The target was a type II toxin-antitoxin system HicB family antitoxin from a Chloroflexota bacterium, or possibly one domain of it: MQRYSVLLTSDDGMYMVTVPVLPGITTLGATVEEALANAREAISLHVQCLAEDGEEIPLEDEPPQLVTVTVELPAARTQSA

The starting design was a 72-residue minibinder: SKEYRKIIKFLLLMKKFARENKEFRKAWVELQKLFHEGKIKSVEDAIEVLKEYVKDPELFKEFIEVVKEELQ

The site on the target combined a helical face running from Asn38 to Asp53, strand residues including Asp11, Met16, Thr27 and Leu28, and loop residues at Asp12 and from Pro23 to Thr26. All structures and binding effects described here were predicted by computation, not measured. Each variant carried substitutions in the binder and was compared with the parent sequence, the best design up to that point.

## Variant 1: Gln32→Phe

Gln32, in binder helix 2, had no assignable contacts because the starting design could not be placed reliably on the target. With an aromatic ring replacing its amide, the variant ranked about the same, and its placement stayed uncertain.

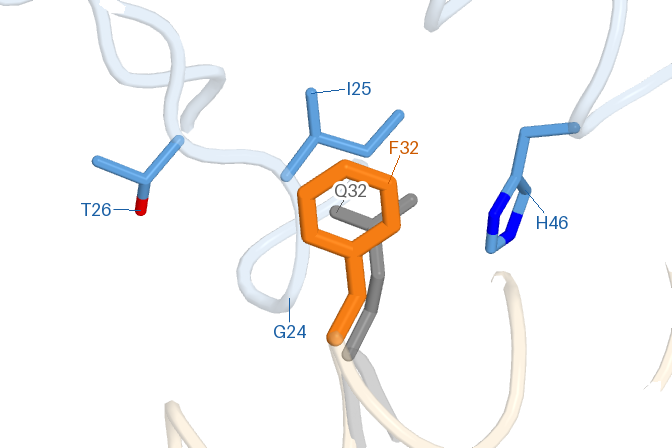
Gln32→Phe, with the old side chain in gray, the new one in orange, and target Gly24, Ile25, Thr26 and His46 in blue. Only one of the repeated predictions is pictured each time, with dashes for its possible hydrogen bonds; the text counts only contacts that most of the models share.

## Variant 2: Arg19→Asn

This substitution shortened a helix 1 side chain and removed its positive charge. Predicted binding was essentially unchanged, and no dependable arrangement emerged.

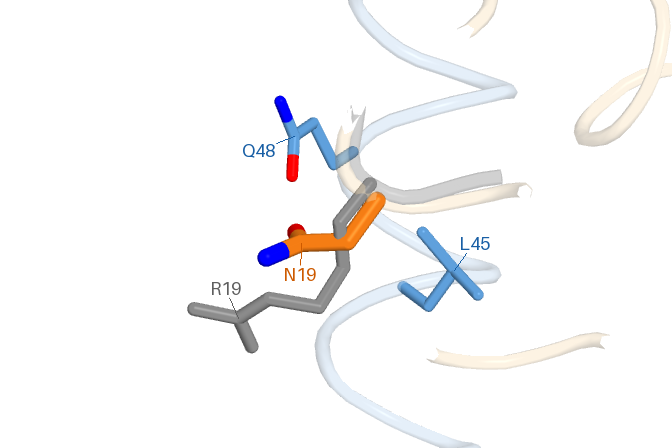
Arg19→Asn with target Leu45 and Gln48.

## Variant 3: Lys9→Arg + Lys26→Glu

The pair preserved a charge in helix 1 and reversed one in helix 2. It performed on a par with the parent sequence in silico, still without interpretable contacts.

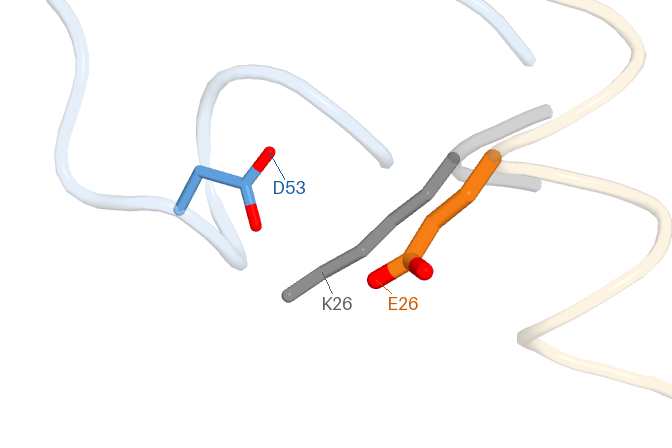
Lys26→Glu with target Asp53.

## Variant 4: Arg25→Tyr + Gln32→Arg

These substitutions added an aromatic ring to helix 2 and moved a positive charge along it. The variant ranked worse. With neither complex well defined, the loss could not be traced to either position.

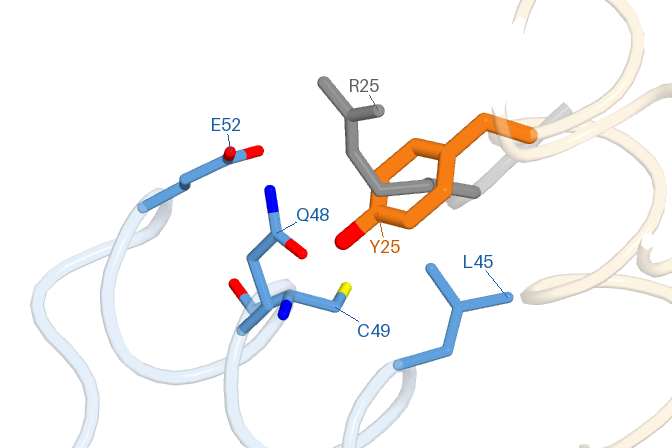
Arg25→Tyr with target Leu45, Gln48, Cys49 and Glu52.

## Variant 5: Phe35→Ile

An aromatic residue in helix 2 became a smaller, branched one. The ranking hardly moved, and the interface remained unresolved.

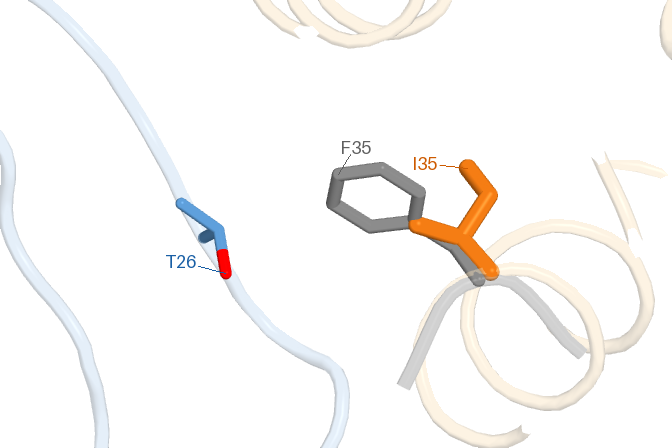
Phe35→Ile with target Thr26.

## Variant 6: Arg5→Lys

One basic residue replaced another early in helix 1. The variant was predicted to bind much like the parent sequence, again in no settled orientation.

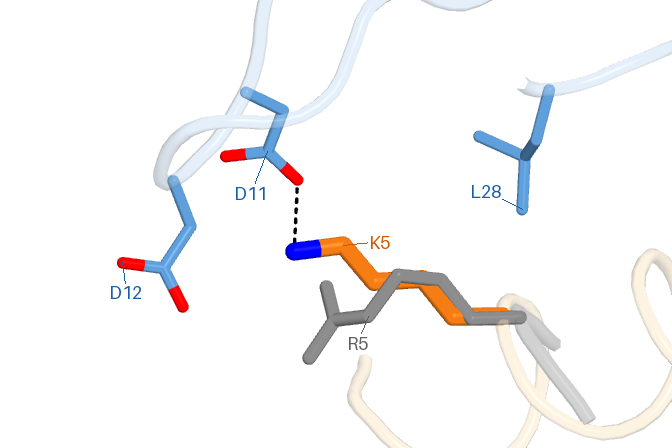
Arg5→Lys with target Asp11, Asp12 and Leu28.

## Variant 7: Lys15→Glu + Gln32→Ser

A charge reversal in helix 1 accompanied a shorter polar side chain in helix 2. Together they were about neutral in silico and left the binding geometry unclear.

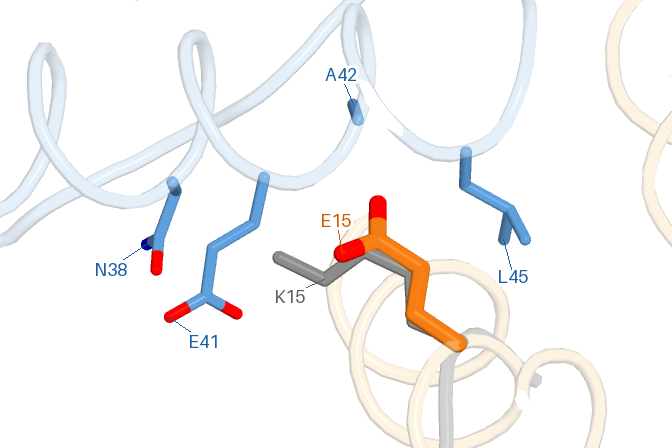
Lys15→Glu with target Asn38, Glu41, Ala42 and Leu45.

## Variant 8: Gln32→Leu

Position 32 in helix 2 received an aliphatic side chain. Like phenylalanine, leucine made no appreciable difference to the ranking and did not settle the binder on the target.

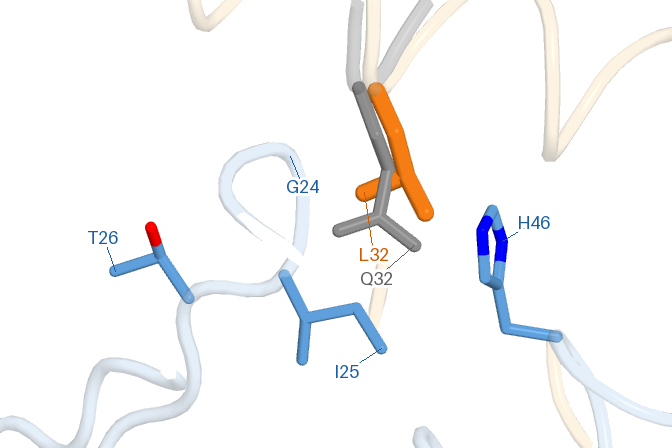
Gln32→Leu with target Gly24, Ile25, Thr26 and His46.

## Variant 9: Tyr4→Phe

This substitution removed a hydroxyl near the start of helix 1. Predicted binding stayed level and the contacts uncertain, so the starting design remained the parent sequence.

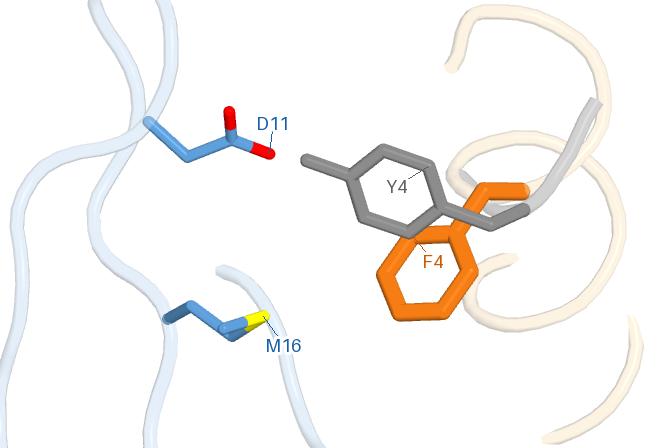
Tyr4→Phe with target Asp11 and Met16.

## Variant 10: Arg5→Ile + Trp28→Tyr

Arg5 in helix 1 and Trp28 in helix 2, neither with known partners, both gave way to smaller residues. The variant outperformed the starting design in silico and became the parent sequence.

The binder now adopted a defined position, with Ile5 against target Asp12 and Tyr28 against target Ala42 and Leu45. Tyrosine may have fitted this nonpolar helical patch more easily than the bulkier tryptophan, and isoleucine may have offered a compact packing surface, but their contributions could not be separated.

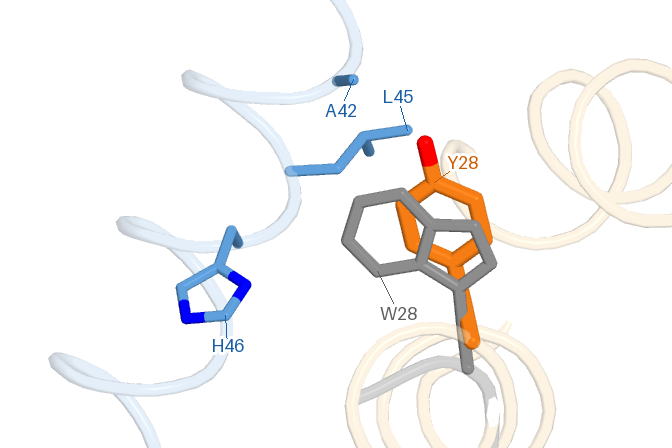
Trp28→Tyr with target Ala42, Leu45 and His46.

## Variant 11: Lys26→Arg

Lys26 in helix 2 formed a salt bridge with target Asp53. The arginine variant ranked about the same and was not retained. Arg26 only grazed target Cys49 and Asp53, suggesting that this salt bridge contributed little.

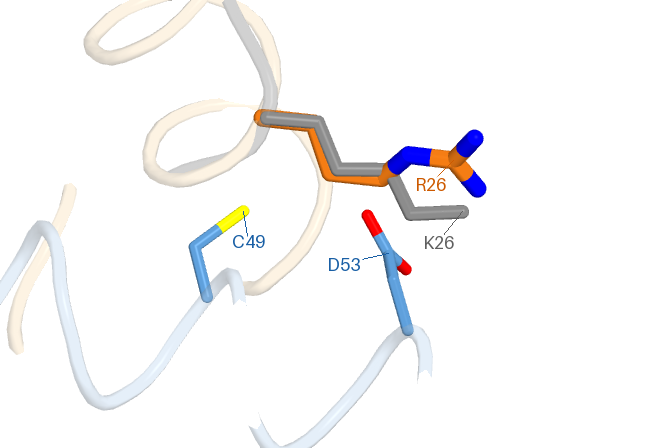
Lys26→Arg with target Cys49 and Asp53.

## Variant 12: Leu12→Ile

Leu12 in helix 1 rested against target Leu28 and Asn38. Its isomer was predicted to stabilize the complex and was carried forward. Ile12 kept the same partners, while binder Lys9 gained contact with target Leu28, and binder Phe35 with target Thr26. Branching nearer the backbone may have let both helices sit more snugly.

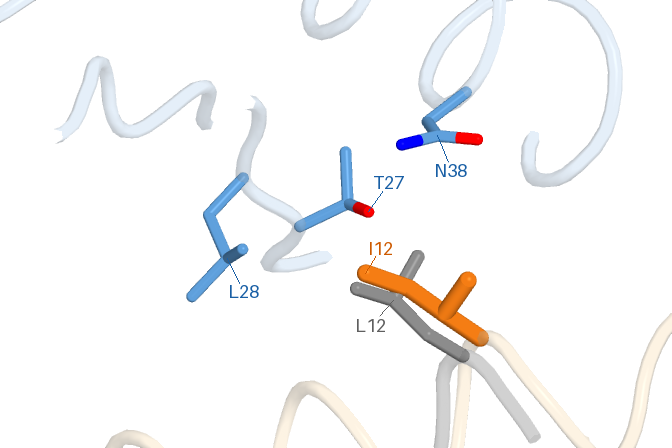
Leu12→Ile with target Thr27, Leu28 and Asn38.

## Variant 13: Ala18→Gly + Arg25→Leu

Ala18 in helix 1 touched target Leu45, while Arg25 in helix 2 lay against target Gln48 and formed a salt bridge with Glu52. The variant ranked far worse and could no longer be positioned reliably. Glycine removes a methyl group and tends to weaken helices, and leucine cannot pair with a carboxylate, so either or both could have been responsible.

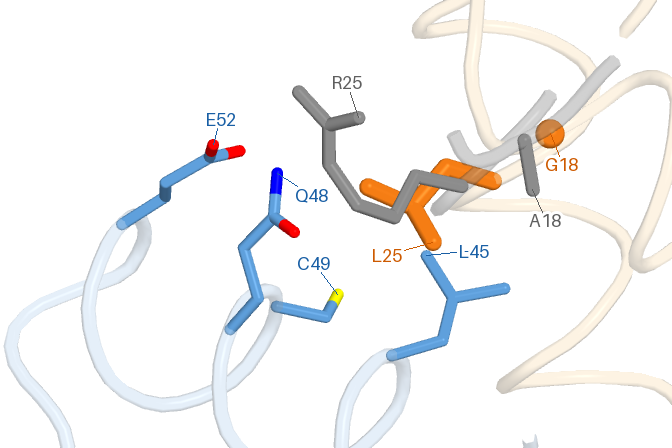
Ala18→Gly + Arg25→Leu with target Leu45, Gln48, Cys49 and Glu52.

## Variant 14: Lys15→Gln

Lys15 in helix 1 hydrogen-bonded to the backbone and side chain of target Asn38, packed against Glu41 and Leu45, and formed a salt bridge with Glu41. The glutamine variant was predicted to bind far better and became the parent sequence.

Gln15 kept the backbone hydrogen bond and the packing but gave up the other interactions, and binder Tyr4 stopped packing against target Asp11. These contacts did not explain the gain. One possibility is that a neutral amide cost less to shield from water than a charged amine.

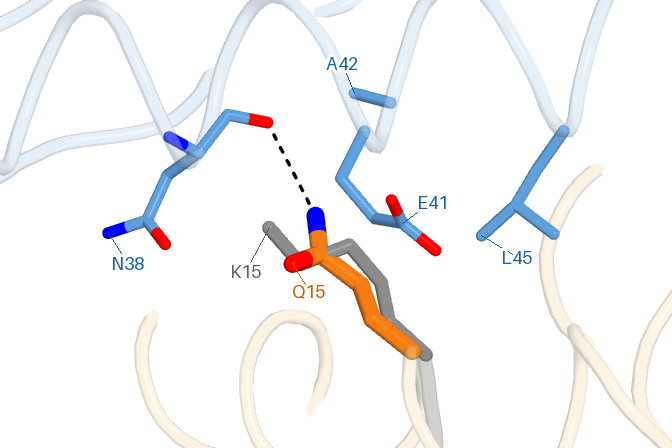
Lys15→Gln with target Asn38, Glu41, Ala42 and Leu45.

## Variant 15: Arg25→Lys

Arg25 now lay along target Leu45 and Gln48 and paired with Glu52. Lysine was predicted to destabilize the complex. It kept the salt bridge, hydrogen-bonded to Gln48 and touched Cys49, but no longer reached Leu45, and binder Lys22 lost contact with target Glu52. Charge alone therefore seemed insufficient, and arginine's larger packing surface probably mattered.

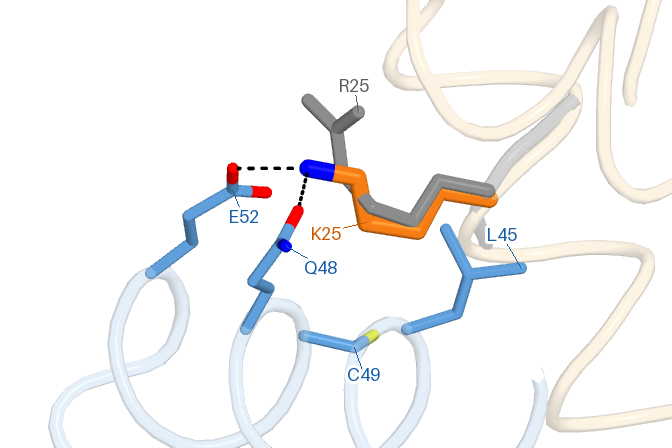
Arg25→Lys with target Leu45, Gln48, Cys49 and Glu52.

## Variant 16: Gln15→Ala + Lys26→Arg

Gln15 engaged target Asn38, Glu41 and Leu45, and Lys26 paired with target Asp53. The double substitution underperformed in silico. Ala15 reached only Glu41, whereas Arg26 preserved the salt bridge. Binder Arg19 gained packing against target Glu41, and binder Lys22 lost its contact with Glu52. Since Lys26→Arg alone had been neutral in an earlier parent sequence, the truncation at position 15 was the likelier cause.

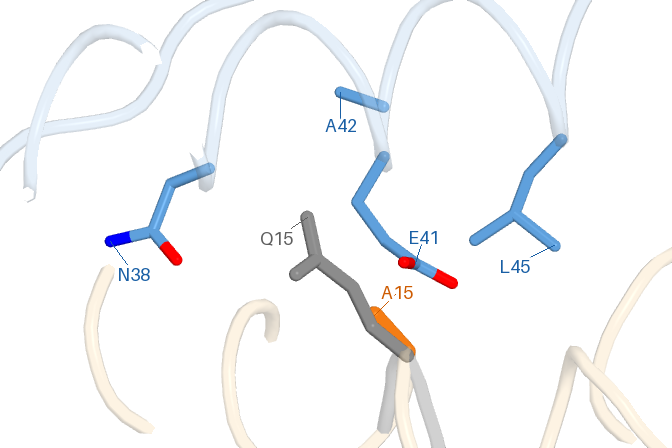
Gln15→Ala with target Asn38, Glu41, Ala42 and Leu45.

## Variant 17: Gln15→Tyr

An aromatic ring replaced the amide that bonded to the backbone of target Asn38. Predicted binding was far worse, and the complex lost its defined geometry. Tyrosine was probably too bulky and rigid for the space against the target helix.

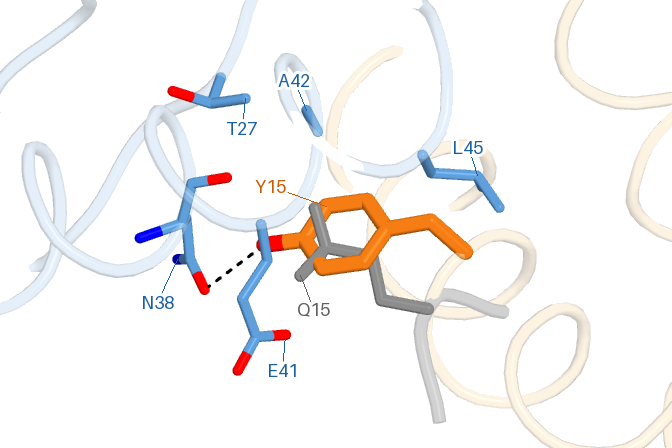
Gln15→Tyr with target Thr27, Asn38, Glu41, Ala42 and Leu45.

## Variant 18: Ile12→Met

Ile12 contacted target Leu28 and Asn38. With methionine there, the design ranked far worse. Met12 touched the same residues, but binder Ile8 lost its packing against target Met16. As with leucine, a side chain lacking isoleucine's compact β-branched shape may have seated helix 1 less well.

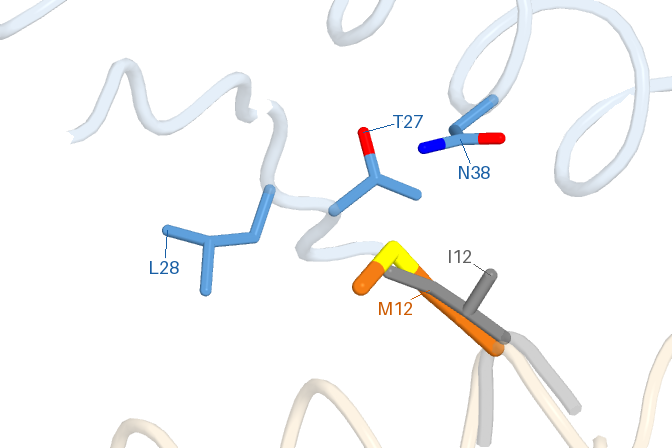
Ile12→Met with target Thr27, Leu28 and Asn38.

## Variant 19: Ile5→Ser

Ile5 leaned on Asp12 in a target loop. Serine was predicted to destabilize the complex severely. It made no persistent contact, and the hydrogen bond from binder Tyr4 to target Asp11 disappeared, suggesting that isoleucine's nonpolar bulk had anchored this end of helix 1.

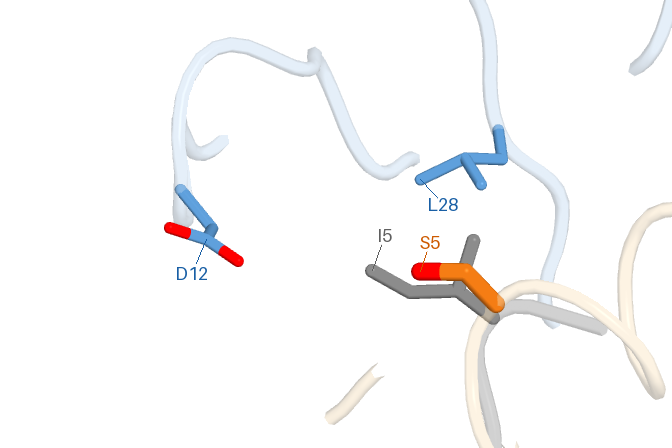
Ile5→Ser with target Asp12 and Leu28.

## The resulting design and the target's preferences

Variant 14 was the best overall, carrying Arg5→Ile + Leu12→Ile + Lys15→Gln + Trp28→Tyr. It ranked far better than the starting design and had a confidently predicted interface.

Its sequence was: SKEYIKIIKFLILMQKFARENKEFRKAYVELQKLFHEGKIKSVEDAIEVLKEYVKDPELFKEFIEVVKEELQ

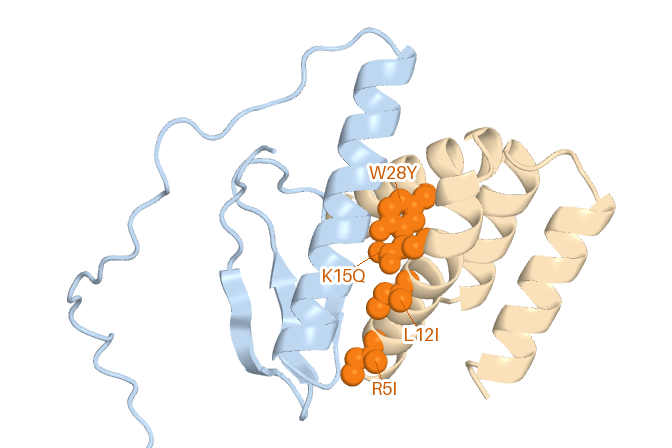
The whole final complex, with the target in pale blue, the binder in pale orange and the side chains that differ from the start as orange spheres.

In binder helix 1, the predictions favored a ridge of branched nonpolar side chains, with Ile5, Ile8 and Ile12 covering target Asp12, Met16, Thr27, Leu28 and Asn38. Position 15 was best served by a neutral, medium-sized amide that reached both the target's Asn38 backbone and Leu45. In helix 2, arginine was preferred at position 25, combining a salt bridge to target Glu52 with packing against Leu45. Binder Ala18 and Tyr28 also bordered that leucine, although neither was changed alone, and Ile8 was never varied. Position 26 tolerated lysine or arginine, whereas neutral results obtained before the binder had a defined position said little about tolerance.

The predictions disfavored serine at position 5, methionine at 12, lysine, tyrosine and probably alanine at 15, lysine at 25, and glycine at 18 combined with leucine at 25. Although the site was acidic, they favored side chains of fitting shape over positive charge alone.